Tuning a minibinder against a bacterial nucleotidyltransferase

A valine in a loop of the target, a nucleotidyltransferase from Betaproteobacteria, meets the starting binder in two ways: its backbone hydrogen-bonds to a strand, and its side chain lies among hydrophobic residues. Every structure and binding outcome described here comes from computational prediction, and none is measured.

Target sequence: MVDEDESQSQTRAATLDDLRTLIRALNERNAPYLLIGGYALAAHGYVRATTDIDILVLGEPSAAANVISALMILPDQAAKDIDPAWFSEGENIRVNDAITIDVMFNAAGQTYETLLPYAEVVMLGDLPVHTVNLQGLLLTKQTVREKDQIDRRVLERAIEIAEAGAITQDRPRASQPTRHRKDHGNER

Starting minibinder, 66 residues: MRRRLFRSRFLSAEELRLIELMREYLEENGGFAIYEDGEFYLYDDDGNRFSERELEEFERWLRRQQ

Backbone model:
């Protein structure tokens, strides 16, 4: 008797280890990607429930081989069915492997190219992650969905804090106990 | 001082482990966390800060994960 539901062989929620494995594969192949979505938020210190890994990729067939070959490391090799020509068609691709990867060409009107001015590398341990800064993430959160509304509020606050820190040149926690700090580094 | 959050482009191994544990907790229990000035602050889905009781529950859960 078959005791497995067909739905059980589908997908599970991605983990941070899944993210590391995918990002490493993308980096090794020089794939043109930017991490966005819930895991990009986490890399910037905003942690919430998320189940998928979202990557925004260059919408050209020339990028397809590198992206597809990275996705092929996943257990079900679902990416084998991706046609490289789809990369120029602009429709996001949902890859349902052991985990779900959304290969995106558009996020709330933003593309890989429009987000490049916001590109940033964040280190997860020793792993460089190509993602976007807080302003870039905010641009990808312009939908009417309730989760995006919450994310926008959080991102706007984080941007204000970052801008205030750059202007005042304060260190977050270090400046509190810095009453006795060397006078040569002034506080505000 | 710069005050990019912890965007000195680096998350330590300890921070990564905490992030993964918080994601697991929040996935089951709702809410979100924000890293600010070197600390994580937890909020419910309505944006209210976790109470002392909610934080104690989270901390008890964390201890069970070790």
């Amino acid at each position: 008797m078959v005791d497995e539901d067909e739905s059980q062989s589908q997908t599970r929620a991605a983990t941070l280890d899944d993210l590391r494995t995918l990002i490493r594969a993308l980096n090794e192949r020089n794939a043109p990607y930017l991490l966005i979505g819930g895991y990009a938020l986490a890399a910037h210190g905003y942690v919430r429930a998320t189940t998928d890994i979202d990557i925004l990729v260059l919408g050209e067939p020339s990028a397809a081989a590198n992206v597809i070959s990275a996705l092929m490391i996943l257990p079900d090799q679902a990416a084998k069915d991706i046609d490289p020509a789809w990369f120029s068609e602009g429709e996001n691709i949902r890859v349902n492997d052991a985990i779900t990867i959304d290969v995106m060409f558009n996020a709330a009107g933003q593309t890989y190219e429009t987000l490049l001015p916001y590109a940033e590398v964040v280190m997860l341990g020793d792993l460089p992650v190509h993602t976007v800064n807080l302003q870039g993430l905010l641009l990808t959160k312009q939908t009417v969905r309730e989760k995006d509304q919450i994310d926008r509020r959080v991102l706007e606050r984080a941007i204000e804090i970052a801008e205030a820190g750059a202007i005042t040149q304060d260190r977050p926690r270090a400046s509190q106990p810095t009453r006795h700090r060397k006078d040569h580094g002034n506080e505000r | 001082m710069r005050r990019r959050l912890f965007r000195s482009r680096f998350l330590s191994a300890e921070e990564l482990r905490l992030i993964e544990l918080m994601r697991e907790y929040l996935e089951e229990n709702g809410g979100f966390a924000i890293y600010e000035d070197g600390e994580f602050y937890l909020y419910d889905d309505d944006g209210n800060r976790f109470s002392e009781r909610e934080l104690e529950e989270f901390e008890r859960w964390l201890r069970r994960q070790q």

That valine is Val47. The binder surrounds it with Ile19, Met22 and Leu26 from its first helix and Phe40 from its third strand. On the second strand, Ala33 and Tyr35 form backbone hydrogen bonds with target Val47 and Gly45, while on the first, Arg9 and Leu11 pair with the target's backbone around Met123. This sequence serves as the working design until a variant betters it.

The first design changes phenylalanine 10 to tyrosine, methionine 22 to isoleucine, isoleucine 34 to proline and glycine 38 to lysine. Phe10 grazes target Met123, Met22 rests on Val47, Ile34 meets Val154, and Gly38, in a loop, has no lasting partner. The combination is predicted to be severely damaging, and the binder can no longer be placed reliably. Proline lacks a backbone amide hydrogen and may distort the second strand, although its effect cannot be separated from the others.

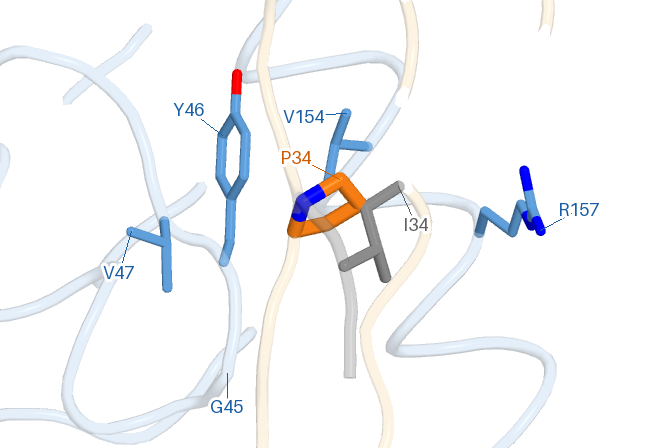
Isoleucine 34 to proline near target Gly45, Tyr46, Val47 and Val154, with the old side chain gray, the new one orange and target residues blue. Only one of the repeated predictions is pictured each time, with dashes for its possible hydrogen bonds; the text goes by what most predictions agree on, which may be fewer bonds.

The next design changes leucine 26 to valine, at a first-helix position that leans on target Val47. It comes out behind in the prediction, with no dependable binding pose. Valine is shorter than leucine and less suited to a helix, so it probably covers the target's loop less well.

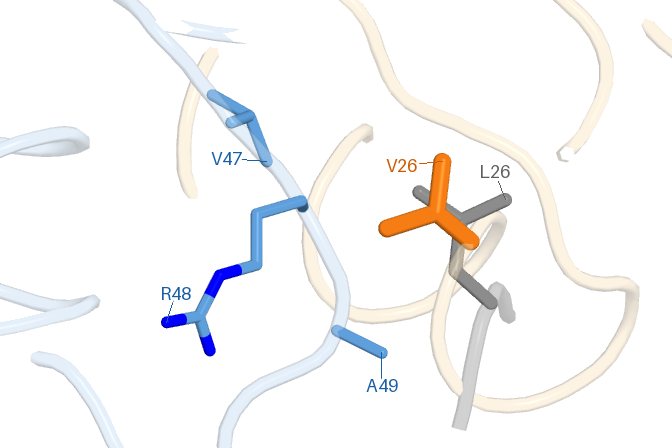
Leucine 26 to valine beside target Val47, Arg48 and Ala49.

At the same contact with target Val47, another design changes leucine 26 to phenylalanine. The modelled interface improves greatly, and Phe26 enters the working design. The ring keeps Val47 and extends across target Arg48 and Ala49. Taken together, valine, leucine and phenylalanine suggest that this position rewards a hydrophobic side chain with enough reach to lie along the loop.

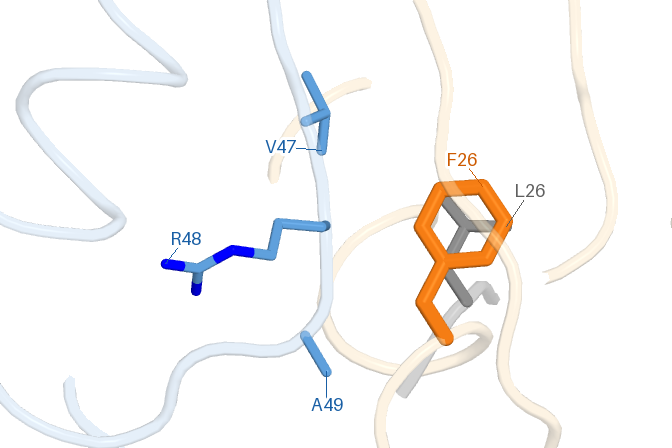
Leucine 26 to phenylalanine beside target Val47, Arg48 and Ala49.

In a binder loop, the next mutation is aspartate 45 to tryptophan, replacing a residue that just brushes target Ile150. The modelled interaction gets weaker, so Asp45 stays. The tryptophan lies against target Arg48 and Ile150, and the binder shifts. Added contact is not necessarily a gain: the bulky ring may disturb the fit, or a negative charge near Arg48 may have been useful.

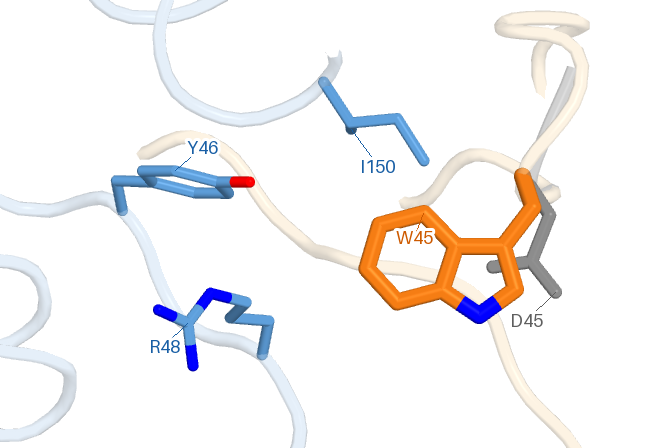
Aspartate 45 to tryptophan with target Tyr46, Arg48 and Ile150.

On the first strand comes arginine 9 to lysine. In the current working design, Arg9 makes only glancing contact with target Met123. This mutation is predicted to be advantageous and is kept. Lys9 forms a salt bridge with target Glu120, rests against Val122 and makes a backbone hydrogen bond with Met123, while binder Phe40 gains contact with target Gly45 as the pose adjusts. The charge is unchanged, so the slimmer lysine may simply let the strands pair more closely.

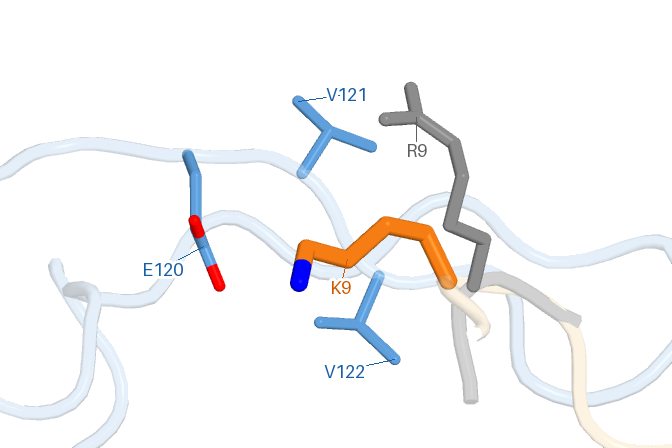
Arginine 9 to lysine alongside target Glu120, Val121 and Val122.

Glutamate 36 to arginine reverses the charge of a second-strand residue with no consistent target contact. The modelled interface deteriorates, and the mutation is dropped. Arg36 only skims target Ile161. The binder moves, gaining some contacts but losing others, including those of Ile34 with target Val154 and Phe40 with target Gly45. That exchange may be unfavorable, though the contacts give no clear cause.

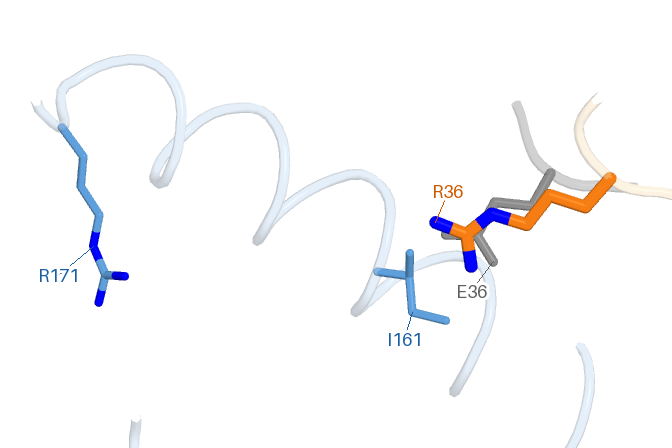
Glutamate 36 to arginine with target Ile161 and Arg171.

Back on the first strand, phenylalanine 10 to lysine replaces a ring that now lies against target Met123 and Gly125. The design comes out ahead in the prediction and becomes the working design. Lys10 retains only Met123. In the shifted pose, binder Leu16 meets the target's own Leu16, while binder Glu20 loses a hydrogen bond to that residue's backbone. Lysine may suit this spot because its carbon chain can touch methionine while its charged tip stays in water.

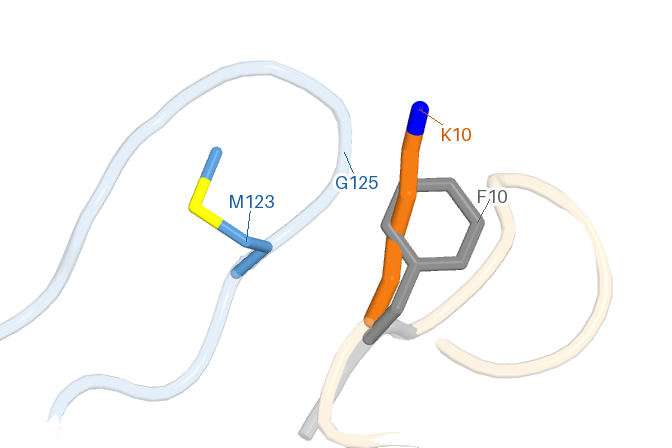
Phenylalanine 10 to lysine next to target Met123 and Gly125.

The following design combines arginine 2 to histidine, lysine 10 to methionine, leucine 16 to tryptophan and glutamate 20 to glutamine. Arg2, in a loop, grazes target Glu163, and Lys10 touches Met123. On the first helix, Leu16 sits against target Leu16 and Leu124, and Glu20 against target Thr15 and Leu16. The modelled interaction gets much weaker, and the set is discarded. His2 has no stable partner, Met10 moves to target Gly125, Trp16 keeps both leucines and Gln20 keeps Thr15. Binder Lys9 and Leu11 lose their backbone hydrogen bonds to target Met123. One plausible reading is that tryptophan wedges the paired strands apart, but any of the mutations could contribute.

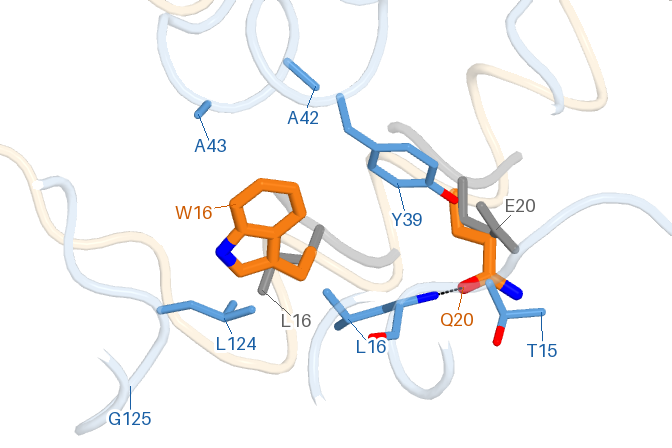
Leucine 16 to tryptophan and glutamate 20 to glutamine among target Thr15, Leu16, Tyr39 and Leu124.

Another combination brings glutamate 20 to glutamine, arginine 23 to methionine, isoleucine 34 to asparagine and tyrosine 35 to phenylalanine. Glu20 touches target Thr15 and Leu16, and its helix neighbor Arg23 both lies against and hydrogen-bonds to target Tyr39 and Thr50. Ile34 meets target Val154, and Tyr35 pairs with Gly45. The modelled interface improves, and all four are carried forward.

Gln20 stays on target Thr15 and hydrogen-bonds to the backbone of Leu16. Met23 lies on Tyr39 and Thr50 without arginine's hydrogen bonds, Asn34 touches the target only lightly, and Phe35 holds Gly45 as tyrosine did. Binder Phe26 also renews its contact with target Ala49. Nonpolar contact may therefore be enough at position 23, although no single mutation can take the credit.

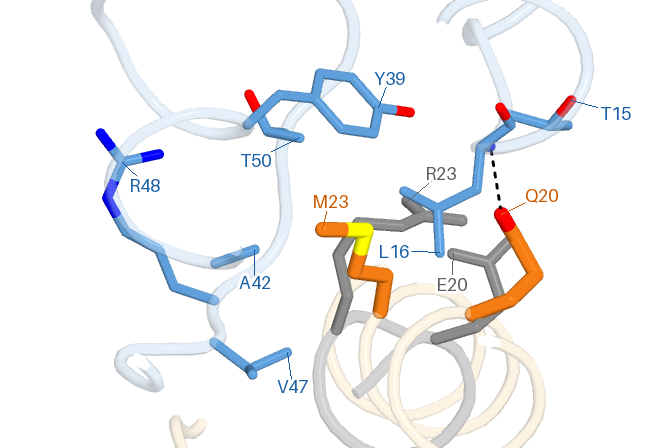
Arginine 23 to methionine and glutamate 20 to glutamine among target Thr15, Leu16, Tyr39 and Thr50.

Next come glycine 31 to asparagine, phenylalanine 35 to isoleucine, glutamate 39 to proline and arginine 49 to methionine. The loop residues Gly31 and Arg49 brush target Arg48 and His180 respectively, Phe35 pairs with Gly45, and Glu39 has no regular contact. This design falls far behind in the prediction and yields no trustworthy pose. Proline in the third strand could disrupt the binder's sheet, and losing the ring at position 35 could add to the harm, but neither is tested alone.

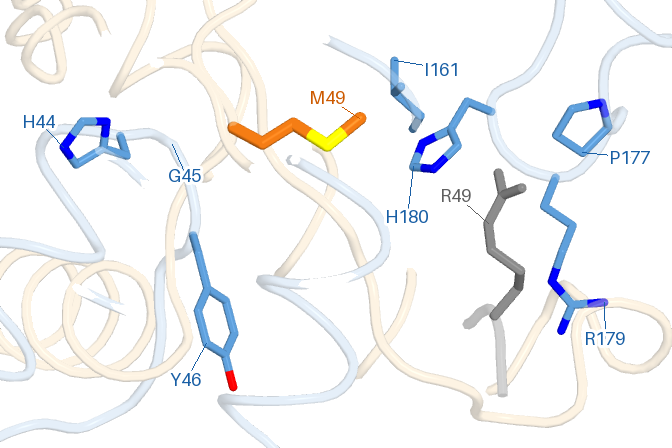
Arginine 49 to methionine near target His44, Tyr46 and His180.

Phenylalanine 32 to glutamine alters a second-strand residue nestled against target Tyr46, Arg48 and Val154. The modelled interface deteriorates sharply, so Phe32 remains. Gln32 makes only faint contact with Val47, Arg48 and Val154, and binder Phe40 comes away from target Gly45 and Val47. A flexible polar side chain probably cannot replace the broad ring that bridges the target's loop and neighboring helix.

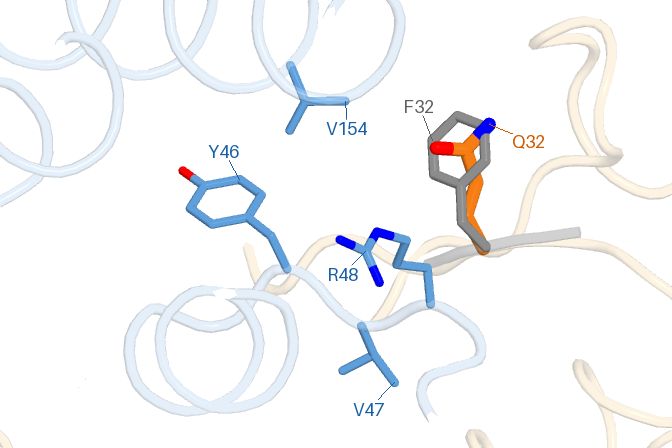
Phenylalanine 32 to glutamine with target Tyr46, Val47, Arg48 and Val154.

Phenylalanine 32 to tyrosine adds a hydroxyl to the ring at that same site. It is predicted to be tolerated, with essentially no change, and the working design keeps phenylalanine. Tyr32 still contacts target Tyr46, Arg48 and Val154. Set beside the glutamine result, this suggests that the aromatic ring is what matters.

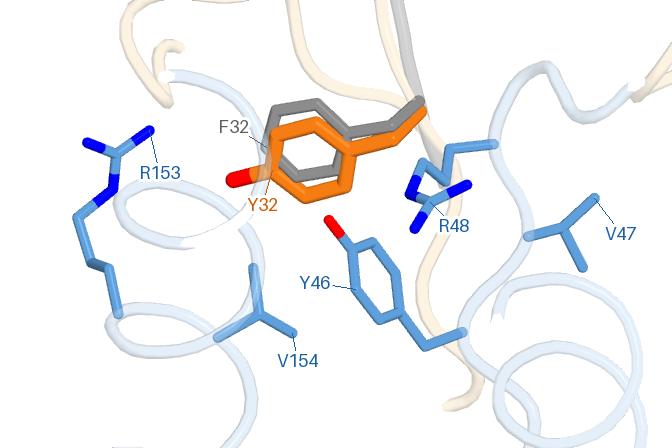
Phenylalanine 32 to tyrosine with target Tyr46, Arg48, Arg153 and Val154.

On the first helix, leucine 16 to phenylalanine changes the residue facing target Leu16 and Leu124. The mutation is predicted to be highly damaging and is not kept. The ring reaches both leucines, but binder Lys10 loses target Met123, and binder Leu11 loses both its contact with Ala43 and its backbone bond to Met123. This echoes the design containing Trp16, and supports the idea that extra bulk here displaces the first strand.

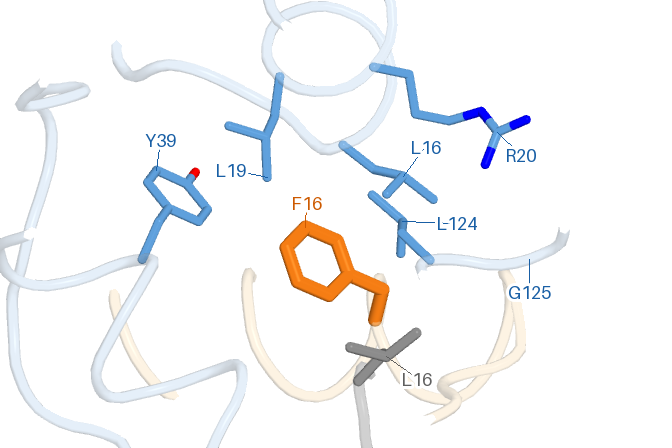
Leucine 16 to phenylalanine among target Leu16, Tyr39, Leu124 and Gly125.

A further design changes glutamate 27 to tryptophan, glutamate 39 to asparagine, serine 51 to tyrosine and leucine 55 to glutamine. Only Glu27, on the first helix, has a regular partner, target Ala49. The others lie in the third strand, a loop and the second helix. The modelled interaction gets far weaker, and none is retained. Trp27 reaches target Ala49 and Thr51 and the rest stay out of contact, while binder Phe40 loses target Gly45 and Val47. The tryptophan may tilt the binder, or the other mutations may unsettle its fold.

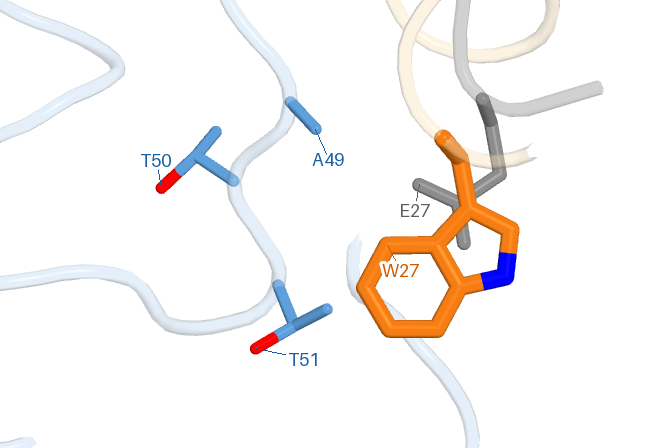
Glutamate 27 to tryptophan beside target Ala49, Thr50 and Thr51.

Glutamate 54 to glutamine removes a charge from the second helix, at a position with no sustained target contact. The design comes out level in the prediction, and Glu54 stays. Gln54 is also clear of the target, which probably explains the lack of effect.

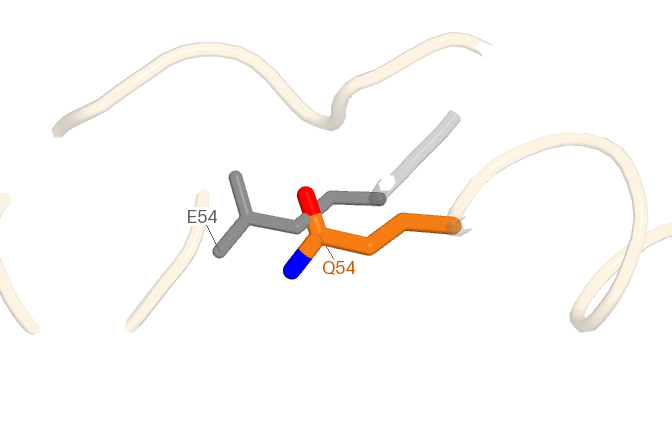
Glutamate 54 to glutamine, with no target residue near enough to draw.

The best design overall carries Lys9, Lys10, Gln20, Met23, Phe26, Asn34 and Phe35. It comes out far ahead of the start in the prediction, with a confidently modelled interface.

Final sequence: MRRRLFRSKKLSAEELRLIQLMMEYFEENGGFANFEDGEFYLYDDDGNRFSERELEEFERWLRRQQ

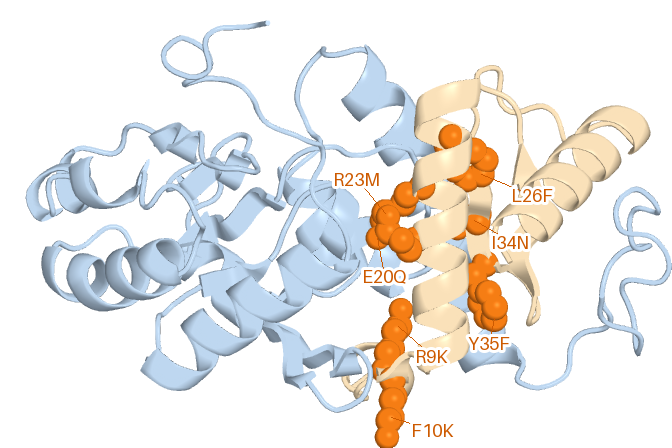
The whole final complex, with the target pale blue, the binder pale orange and side chains that differ from the start as orange spheres.

For this target, the predictions favor a binder that pairs with the backbone in two places: Ala33 and Phe35 along target Val47 and Gly45, and Lys9 and Leu11 around target Met123. Lysine suits positions 9 and 10, although in the final model Lys9 hydrogen-bonds to target His44 in place of its Glu120 salt bridge. Around target Val47, they favor hydrophobic cover from Ile19, Met22, Phe40 and especially a phenylalanine at 26. Position 32 calls for an aromatic ring, either phenylalanine or tyrosine, and position 16 does best with leucine. Gln20 and Met23 fit against target Thr15 and Tyr39, though they are supported only as part of a group.

The predictions argue against shortening residue 26, removing the ring at 32 or enlarging residue 16 and, less certainly, against proline in the strands. Above all, they disfavor added bulk that comes at the cost of the backbone pairing or the cover over target Val47.